Recognition of UbiK by a helical minibinder

The target is the ubiquinone biosynthesis accessory factor UbiK, from Gammaproteobacteria.

Target sequence: MNPEILDELSQKLASALPDGVTALQEDMEKNIRAALGGIMQKMNLVSREEFDIQQKVLARTREKLASLEKQLTALEKTIK

Starting binder sequence: MSEEARRLLRELRREAREARRATRLAIRVKDFIGSNDGDSGLDLEALLRALRRIIEELQDIVDDIERKLRELRRRARADRRDS

Co-folded model of the target and the binder:
């Protein structure tokens, strides 16, 4: 992996994430750099399959979080 | 309401906020990976590894929220019996 490409990727992701979650953003940049450090050639063939899996996991996790937040709100009302 | 139930409620509110922030970050990375607009230098597999790690942390937070919500529900039932 070309070090200049890694720097460009990290900068693009930092600029695309304008929220004030700086600590999470820094961890994400570190994780991206570690993953880019020589992995490109061995991972290309599985990337589409893994992306589909991660999309499904994210969607399921979002639904579970939304359900738990509704339960929390309802429970807060009965406690108060 | 017991002091332990109030503590769990505060922890759940904090974790829900953290989970929402992690979710927004994961969605932005997912949308960035899905965009092909003129950036041929990006390594999609490296970005997918980063996305996977973010989602794994999110899953851990959500599992912890579920456990604490069950405990809070149990304590709320006990408090109602005492009142």
């Amino acid at each position: 992996m070309n070090p200049e490409i890694l720097d460009e990727l990290s900068q693009k992701l930092a600029s695309a994430l304008p929220d004030g979650v700086t600590a999470l953003q820094e961890d994400m940049e570190k994780n991206i750099r570690a993953a880019l450090g020589g992995i490109m050639q061995k991972m290309n063939l599985v990337s589409r399959e893994e992306f589909d899996i991660q999309q499904k996991v994210l969607a399921r996790t979002r639904e579970k979080l939304a359900s738990l937040e509704k339960q929390l709100t309802a429970l807060e009302k009965t406690i108060k | 309401m017991s002091e332990e139930a109030r503590r769990l409620l505060r922890e759940l509110r904090r974790e829900a906020r953290e989970a929402r922030r992690a979710t927004r970050l994961a969605i932005r990375v997912k949308d960035f990976i899905g965009s092909n607009d003129g950036d041929s230098g990006l390594d999609l597999e490296a970005l997918l590894r980063a996305l996977r790690r973010i989602i794994e942390e999110l899953q851990d937070i959500v599992d912890d929220i579920e456990r604490k919500l069950r405990e809070l529900r149990r304590r709320a039932r006990a408090d109602r019996r005492d009142s």

Every structure and effect on binding described here is a prediction model's plausible estimate, and none has been measured.

The first variant makes the mutation L72D in the starting design, the initial baseline. Leu72, on the binder's second helix, rests against the target's Leu75 and Ile79. Predicted affinity is far lower, and the mutation is dropped. The model cannot place the variant reliably, probably because a carboxylate is costly to bury against aliphatic side chains.

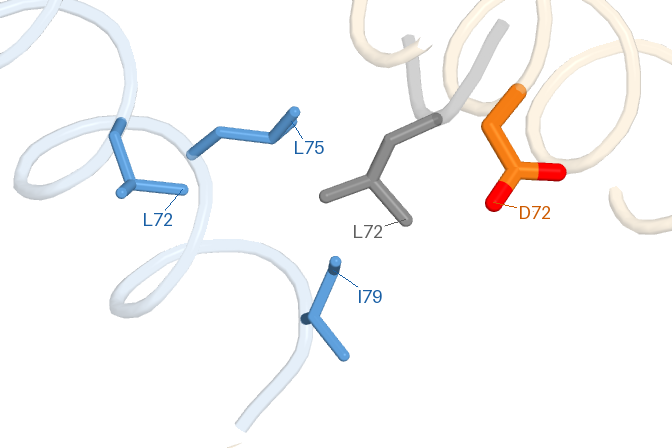
L72D overlaid on the baseline pose, with the old side chain in gray, the new one in orange, and target Leu72, Leu75 and Ile79 in blue. In every panel, a dashed line is a polar contact in that particular model; only those that persist from model to model count as bonds in the text.

The next variant pairs F32M with E66Y. Phe32, on the binder's first helix, has no lasting contact with UbiK, while Glu66, on the second, forms a salt bridge with target Lys64 and lies against target Leu68. By the model, the variant is less likely to bind, so the baseline stands. No clear binding mode emerges. The lost charge pair is a plausible cause, though this variant cannot separate the two mutations.

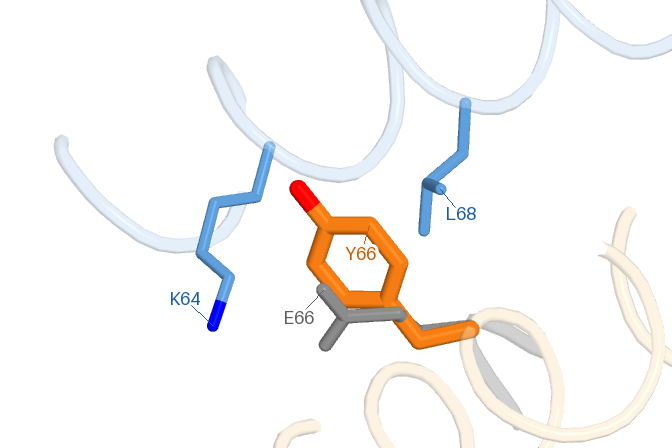
E66Y beside target Lys64 and Leu68.

I65N replaces a second-helix isoleucine that also meets target Leu68. Predicted affinity is lower, and isoleucine stays. The complex becomes uncertain, suggesting that a polar amide is a poor partner for that leucine.

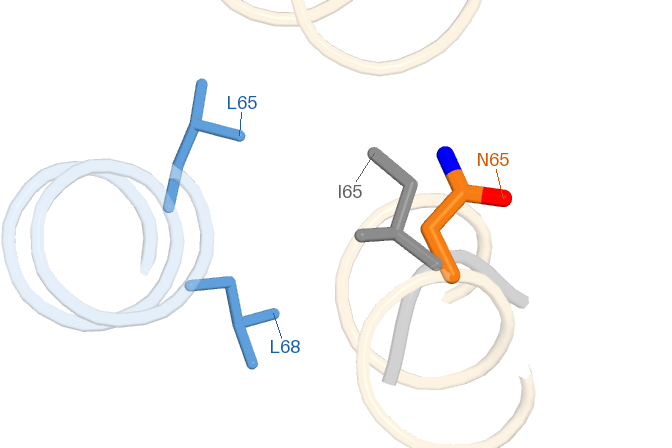
I65N overlaid on the baseline pose, with target Leu65 and Leu68.

E45D shortens an acidic side chain, early in the second helix, that grazes target Met43 and Ser47. Predicted affinity is about the same, and the baseline is kept. The binder shifts, and its Asp45 brushes only Ser47. So marginal a contact seems to tolerate either length.

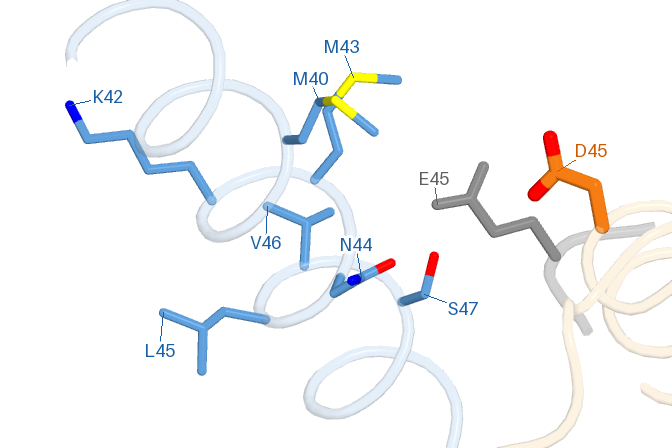
E45D near target Met40 and the stretch from Lys42 to Ser47.

L9A and R13A together trim two first-helix residues that engage target Glu76, the leucine by packing and the arginine through a salt bridge. The model finds this variant less likely to bind, and it is set aside. Its position on the target is unresolved. Alanine offers neither reach nor charge, and either loss could be responsible.

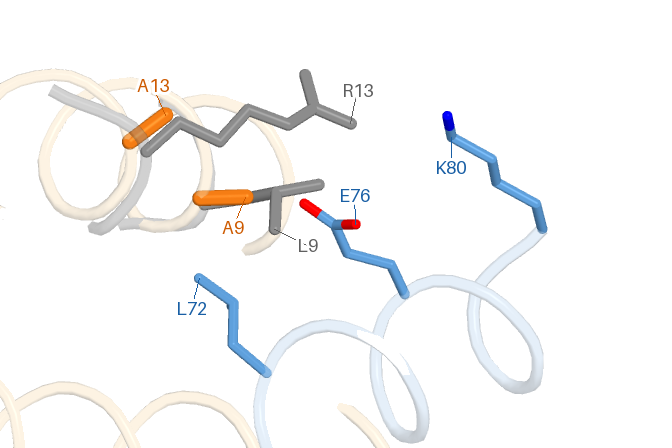
L9A and R13A overlaid on the baseline pose, with target Leu72, Glu76 and Lys80.

E66Y now appears alone, replacing the glutamate that contacts target Lys64 and Leu68. Predicted affinity is lower, so the binder keeps Glu66. The model finds no dependable arrangement, showing that E66Y is unfavorable even without F32M. Tyrosine could in principle cover a leucine, but it offers the lysine no negative charge and may be too bulky.

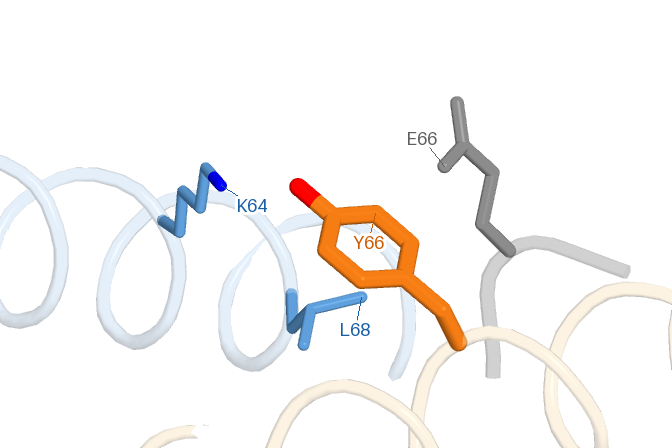
E66Y with target Lys64 and Leu68.

Another variant combines R24K and K30D on the first helix with L47D on the second. Of the original residues, only Lys30 consistently touches the target, at Phe51 and Gln55. The combination is less likely to bind, by the model, and is discarded. No convincing complex forms. Aspartate may suit the aromatic ring poorly, or a charge at position 47 may disturb the binder's own fold.

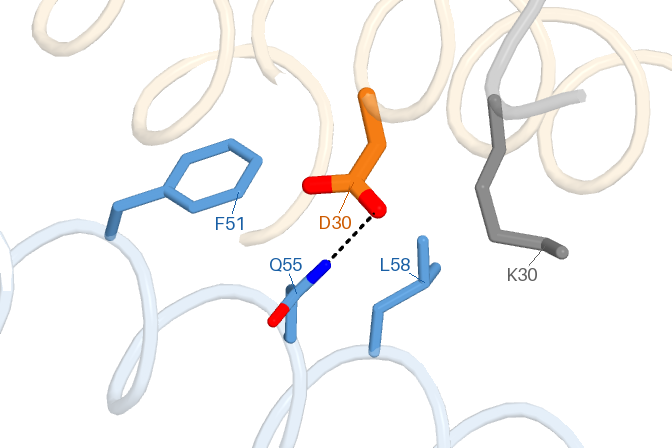
K30D with target Phe51, Gln55 and Leu58.

A26I enlarges a first-helix alanine that sits against target Leu58. The result is a lower predicted affinity, and alanine is retained. The variant has no well-defined placement. The likely reason is steric: a methyl group already reaches the leucine, and a branched side chain would hold the helices apart.

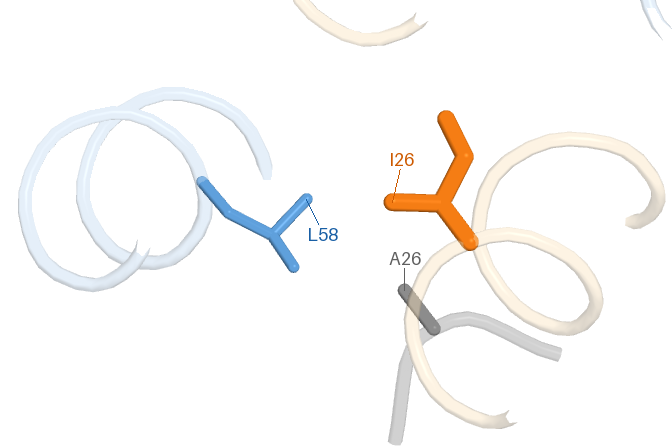
A26I facing target Leu58.

R28L and F32W are then combined with E66Y. The binder's first-helix Arg28 and Phe32 make no persistent contact with UbiK, whereas Glu66 pairs with target Lys64 and touches Leu68. By the model, binding is less likely, and the baseline is unchanged. The docking is again doubtful. E66Y alone could account for this, and the added hydrophobic residues do not rescue it.

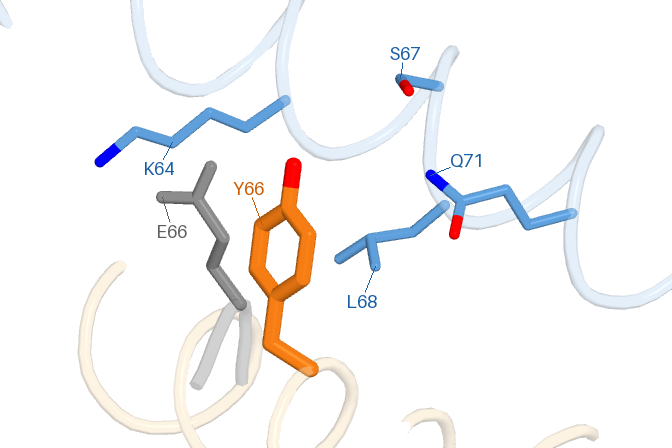
E66Y among target Lys64, Ser67, Leu68 and Gln71.

K30A and A76I alter opposite ends of the interface. The binder's Lys30 lies against target Phe51 and Gln55, and its Ala76, late in the second helix, meets target Ile79. Predicted affinity is higher, and this variant becomes the baseline. The binder repositions, with Ala30 keeping the Phe51 contact but not Gln55, and Ile76 resting on Ile79. Removing a charge beside the ring may help, as may a larger nonpolar surface at position 76, but neither effect is isolated.

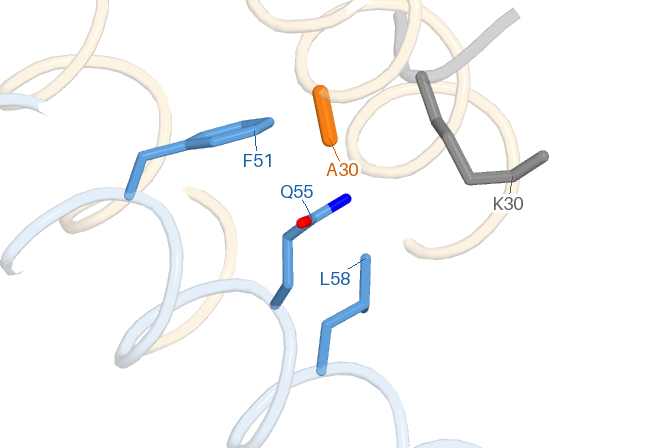
K30A with target Phe51, Gln55 and Leu58.

On this baseline, L58N replaces a leucine in the middle of the second helix that presses against target Thr61. The variant is far less likely to bind, by the model, and is rejected. The binder moves so that Asn58 only skims Thr61, while its neighbor Gln59 settles against target Val57 and Thr61. These new contacts apparently cannot make up for the leucine's nonpolar packing.

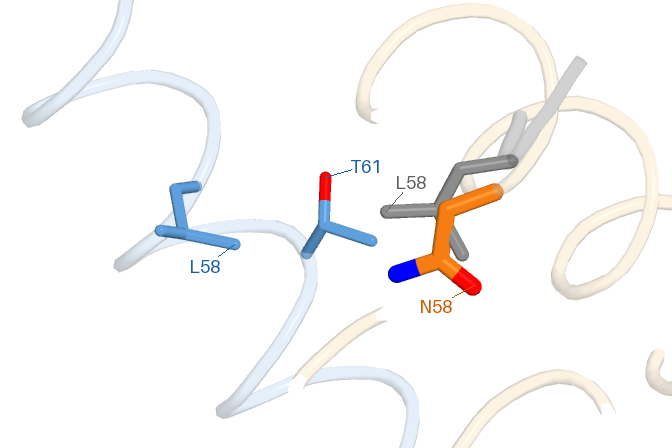
The binder's L58N mutation with target Leu58 and Thr61.

G34A adds a methyl group late in the first helix, where glycine makes only glancing contact with target Phe51. Predicted affinity is higher, and the mutation joins the baseline. In a shifted pose, Ala34 now lies against the ring. The methyl probably fills a small gap, and alanine also favors a helix more than glycine does.

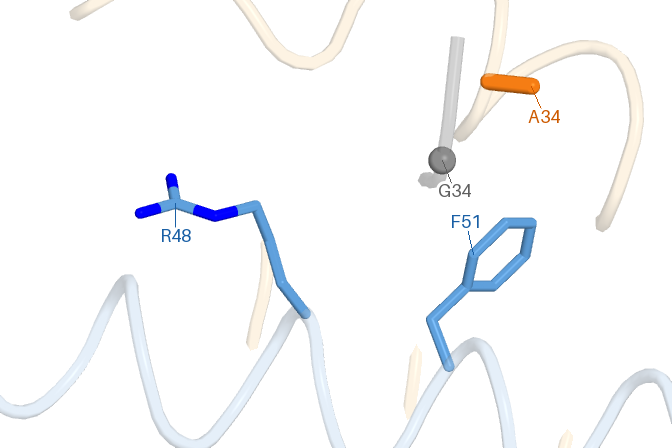
G34A with target Arg48 and Phe51.

A16I enlarges a first-helix alanine that scarcely reaches target Glu69. The model rates the variant more likely to bind, and it is carried forward. Ile16 makes fuller contact with Glu69, presumably along its methylene groups, and the binder's Leu9 gains a contact with target Leu72. The contrast with A26I suggests that added bulk helps where alanine leaves room and hurts where it already fits.

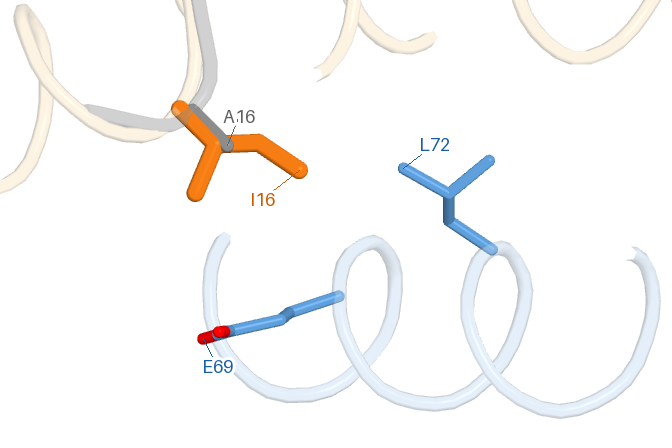
A16I with target Glu69 and Leu72.

D63N neutralizes a second-helix aspartate that forms a salt bridge with target Lys64. Predicted affinity is essentially unchanged, and the baseline keeps aspartate. Asn63 makes a hydrogen bond to the same lysine, which may suffice while the binder's Glu66 still supplies a negative charge.

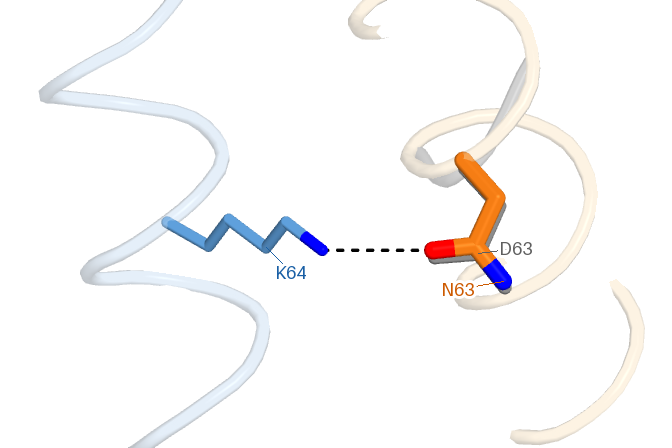
D63N facing target Lys64.

L58N, Q59K and L69F all fall on the second helix. Leu58 contacts target Thr61, Gln59 lightly touches target Val57 and Thr61, and Leu69 nestles among target Leu68, Gln71 and Leu72. Predicted affinity is much lower, and none is adopted. The model settles on no trustworthy complex. L58N was already strongly unfavorable alone, so the effects of the lysine and the phenylalanine remain unknown.

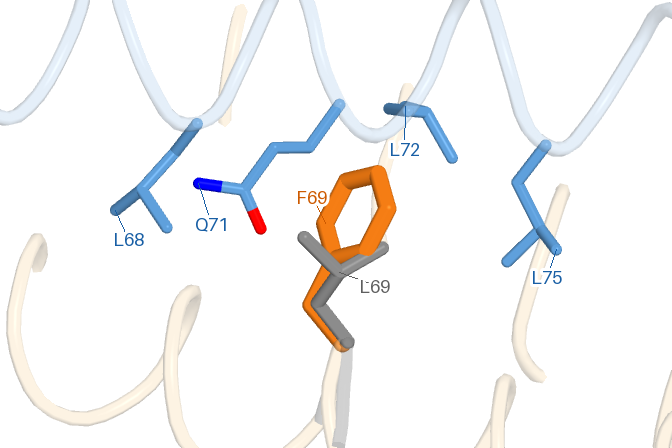
L69F overlaid on the baseline pose, with target Leu68, Gln71, Leu72 and Leu75.

L12K and I27V, on the first helix, come together with L72Y on the second. The binder's Leu12 meets target Leu72, its Ile27 meets target Arg62, and its own Leu72 meets target Leu75. By the model, this variant is far less likely to bind, and the baseline holds. Its binding geometry is undetermined. A charge at position 12 or a large ring at position 72 could each spoil the packing between leucines.

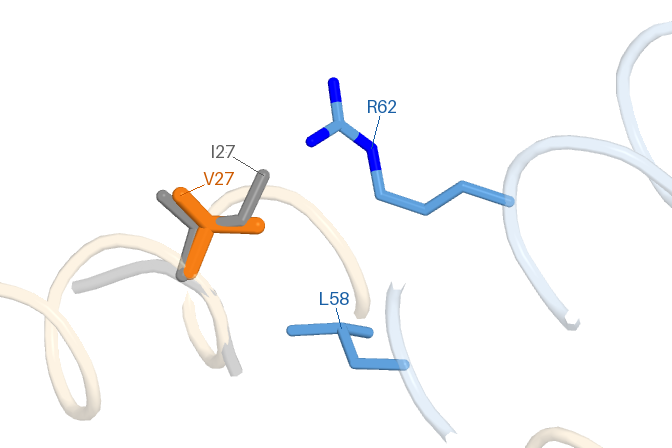
I27V overlaid on the baseline pose, with target Leu58 and Arg62.

I27V also appears with E15L and D64R. The binder's Ile27 lies against target Arg62, while Glu15 on the first helix and Asp64 on the second have no stable partner on UbiK. Predicted affinity is higher, and all three mutations enter the baseline. Val27 only brushes target Leu58 and Arg62, Leu15 and Arg64 still lack stable partners there, and the binder's Gln59 closes onto target Thr61. These contacts do not readily explain the gain. Changes in helix stability or overall charge may contribute, but no single mutation can be credited.

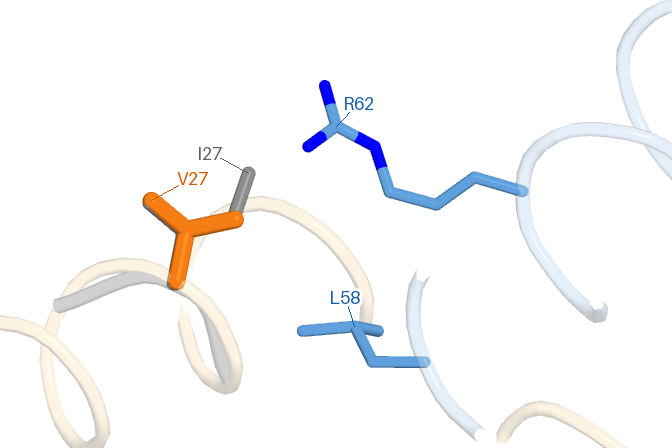
I27V with target Leu58 and Arg62, the previous binder overlaid on the new pose.

This variant is the best overall, with a predicted affinity far higher than that of the starting design and a confidently modelled interface. It carries E15L, A16I, I27V, K30A, G34A, D64R and A76I.

Final binder sequence: MSEEARRLLRELRRLIREARRATRLAVRVADFIASNDGDSGLDLEALLRALRRIIEELQDIVDRIERKLRELRRRIRADRRDS

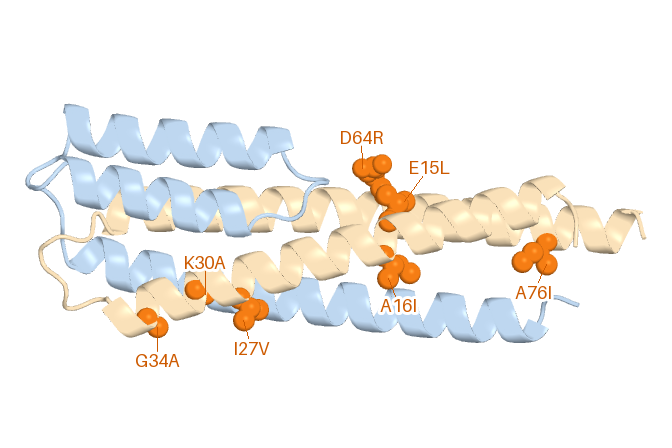
The final complex, with UbiK in pale blue, the binder in pale orange, and side chains that differ from the start as orange spheres.

The predictions favor a binder that lays a long nonpolar stripe along the UbiK helix. On the binder's second helix, Leu58, Ile65 and Leu72 meet target Thr61, Leu68 and Leu75 respectively, and the polar replacement tried at each lowers predicted affinity, most sharply at 58 and 72. The binder's Leu48, Ile55, Val62, Leu69 and Ile76 fill out the modelled stripe, though none is tested alone. On the first helix, size should match the available room: alanine at 26 against target Leu58, alanine at 34 and perhaps 30 around target Phe51, and isoleucine at 16 to reach target Glu69.

Along the edges, the model favors complementary charges, with the binder's Glu66 facing target Lys64 and its Arg13, Arg20 and Arg52 facing target Glu76, Glu69 and Glu50. A neutral hydrogen-bonding residue appears sufficient at binder position 63. The changes to avoid, on these predictions, are polar or charged groups within the stripe, a bulky residue at 26, tyrosine at 66, and trimming Leu9 and Arg13 together.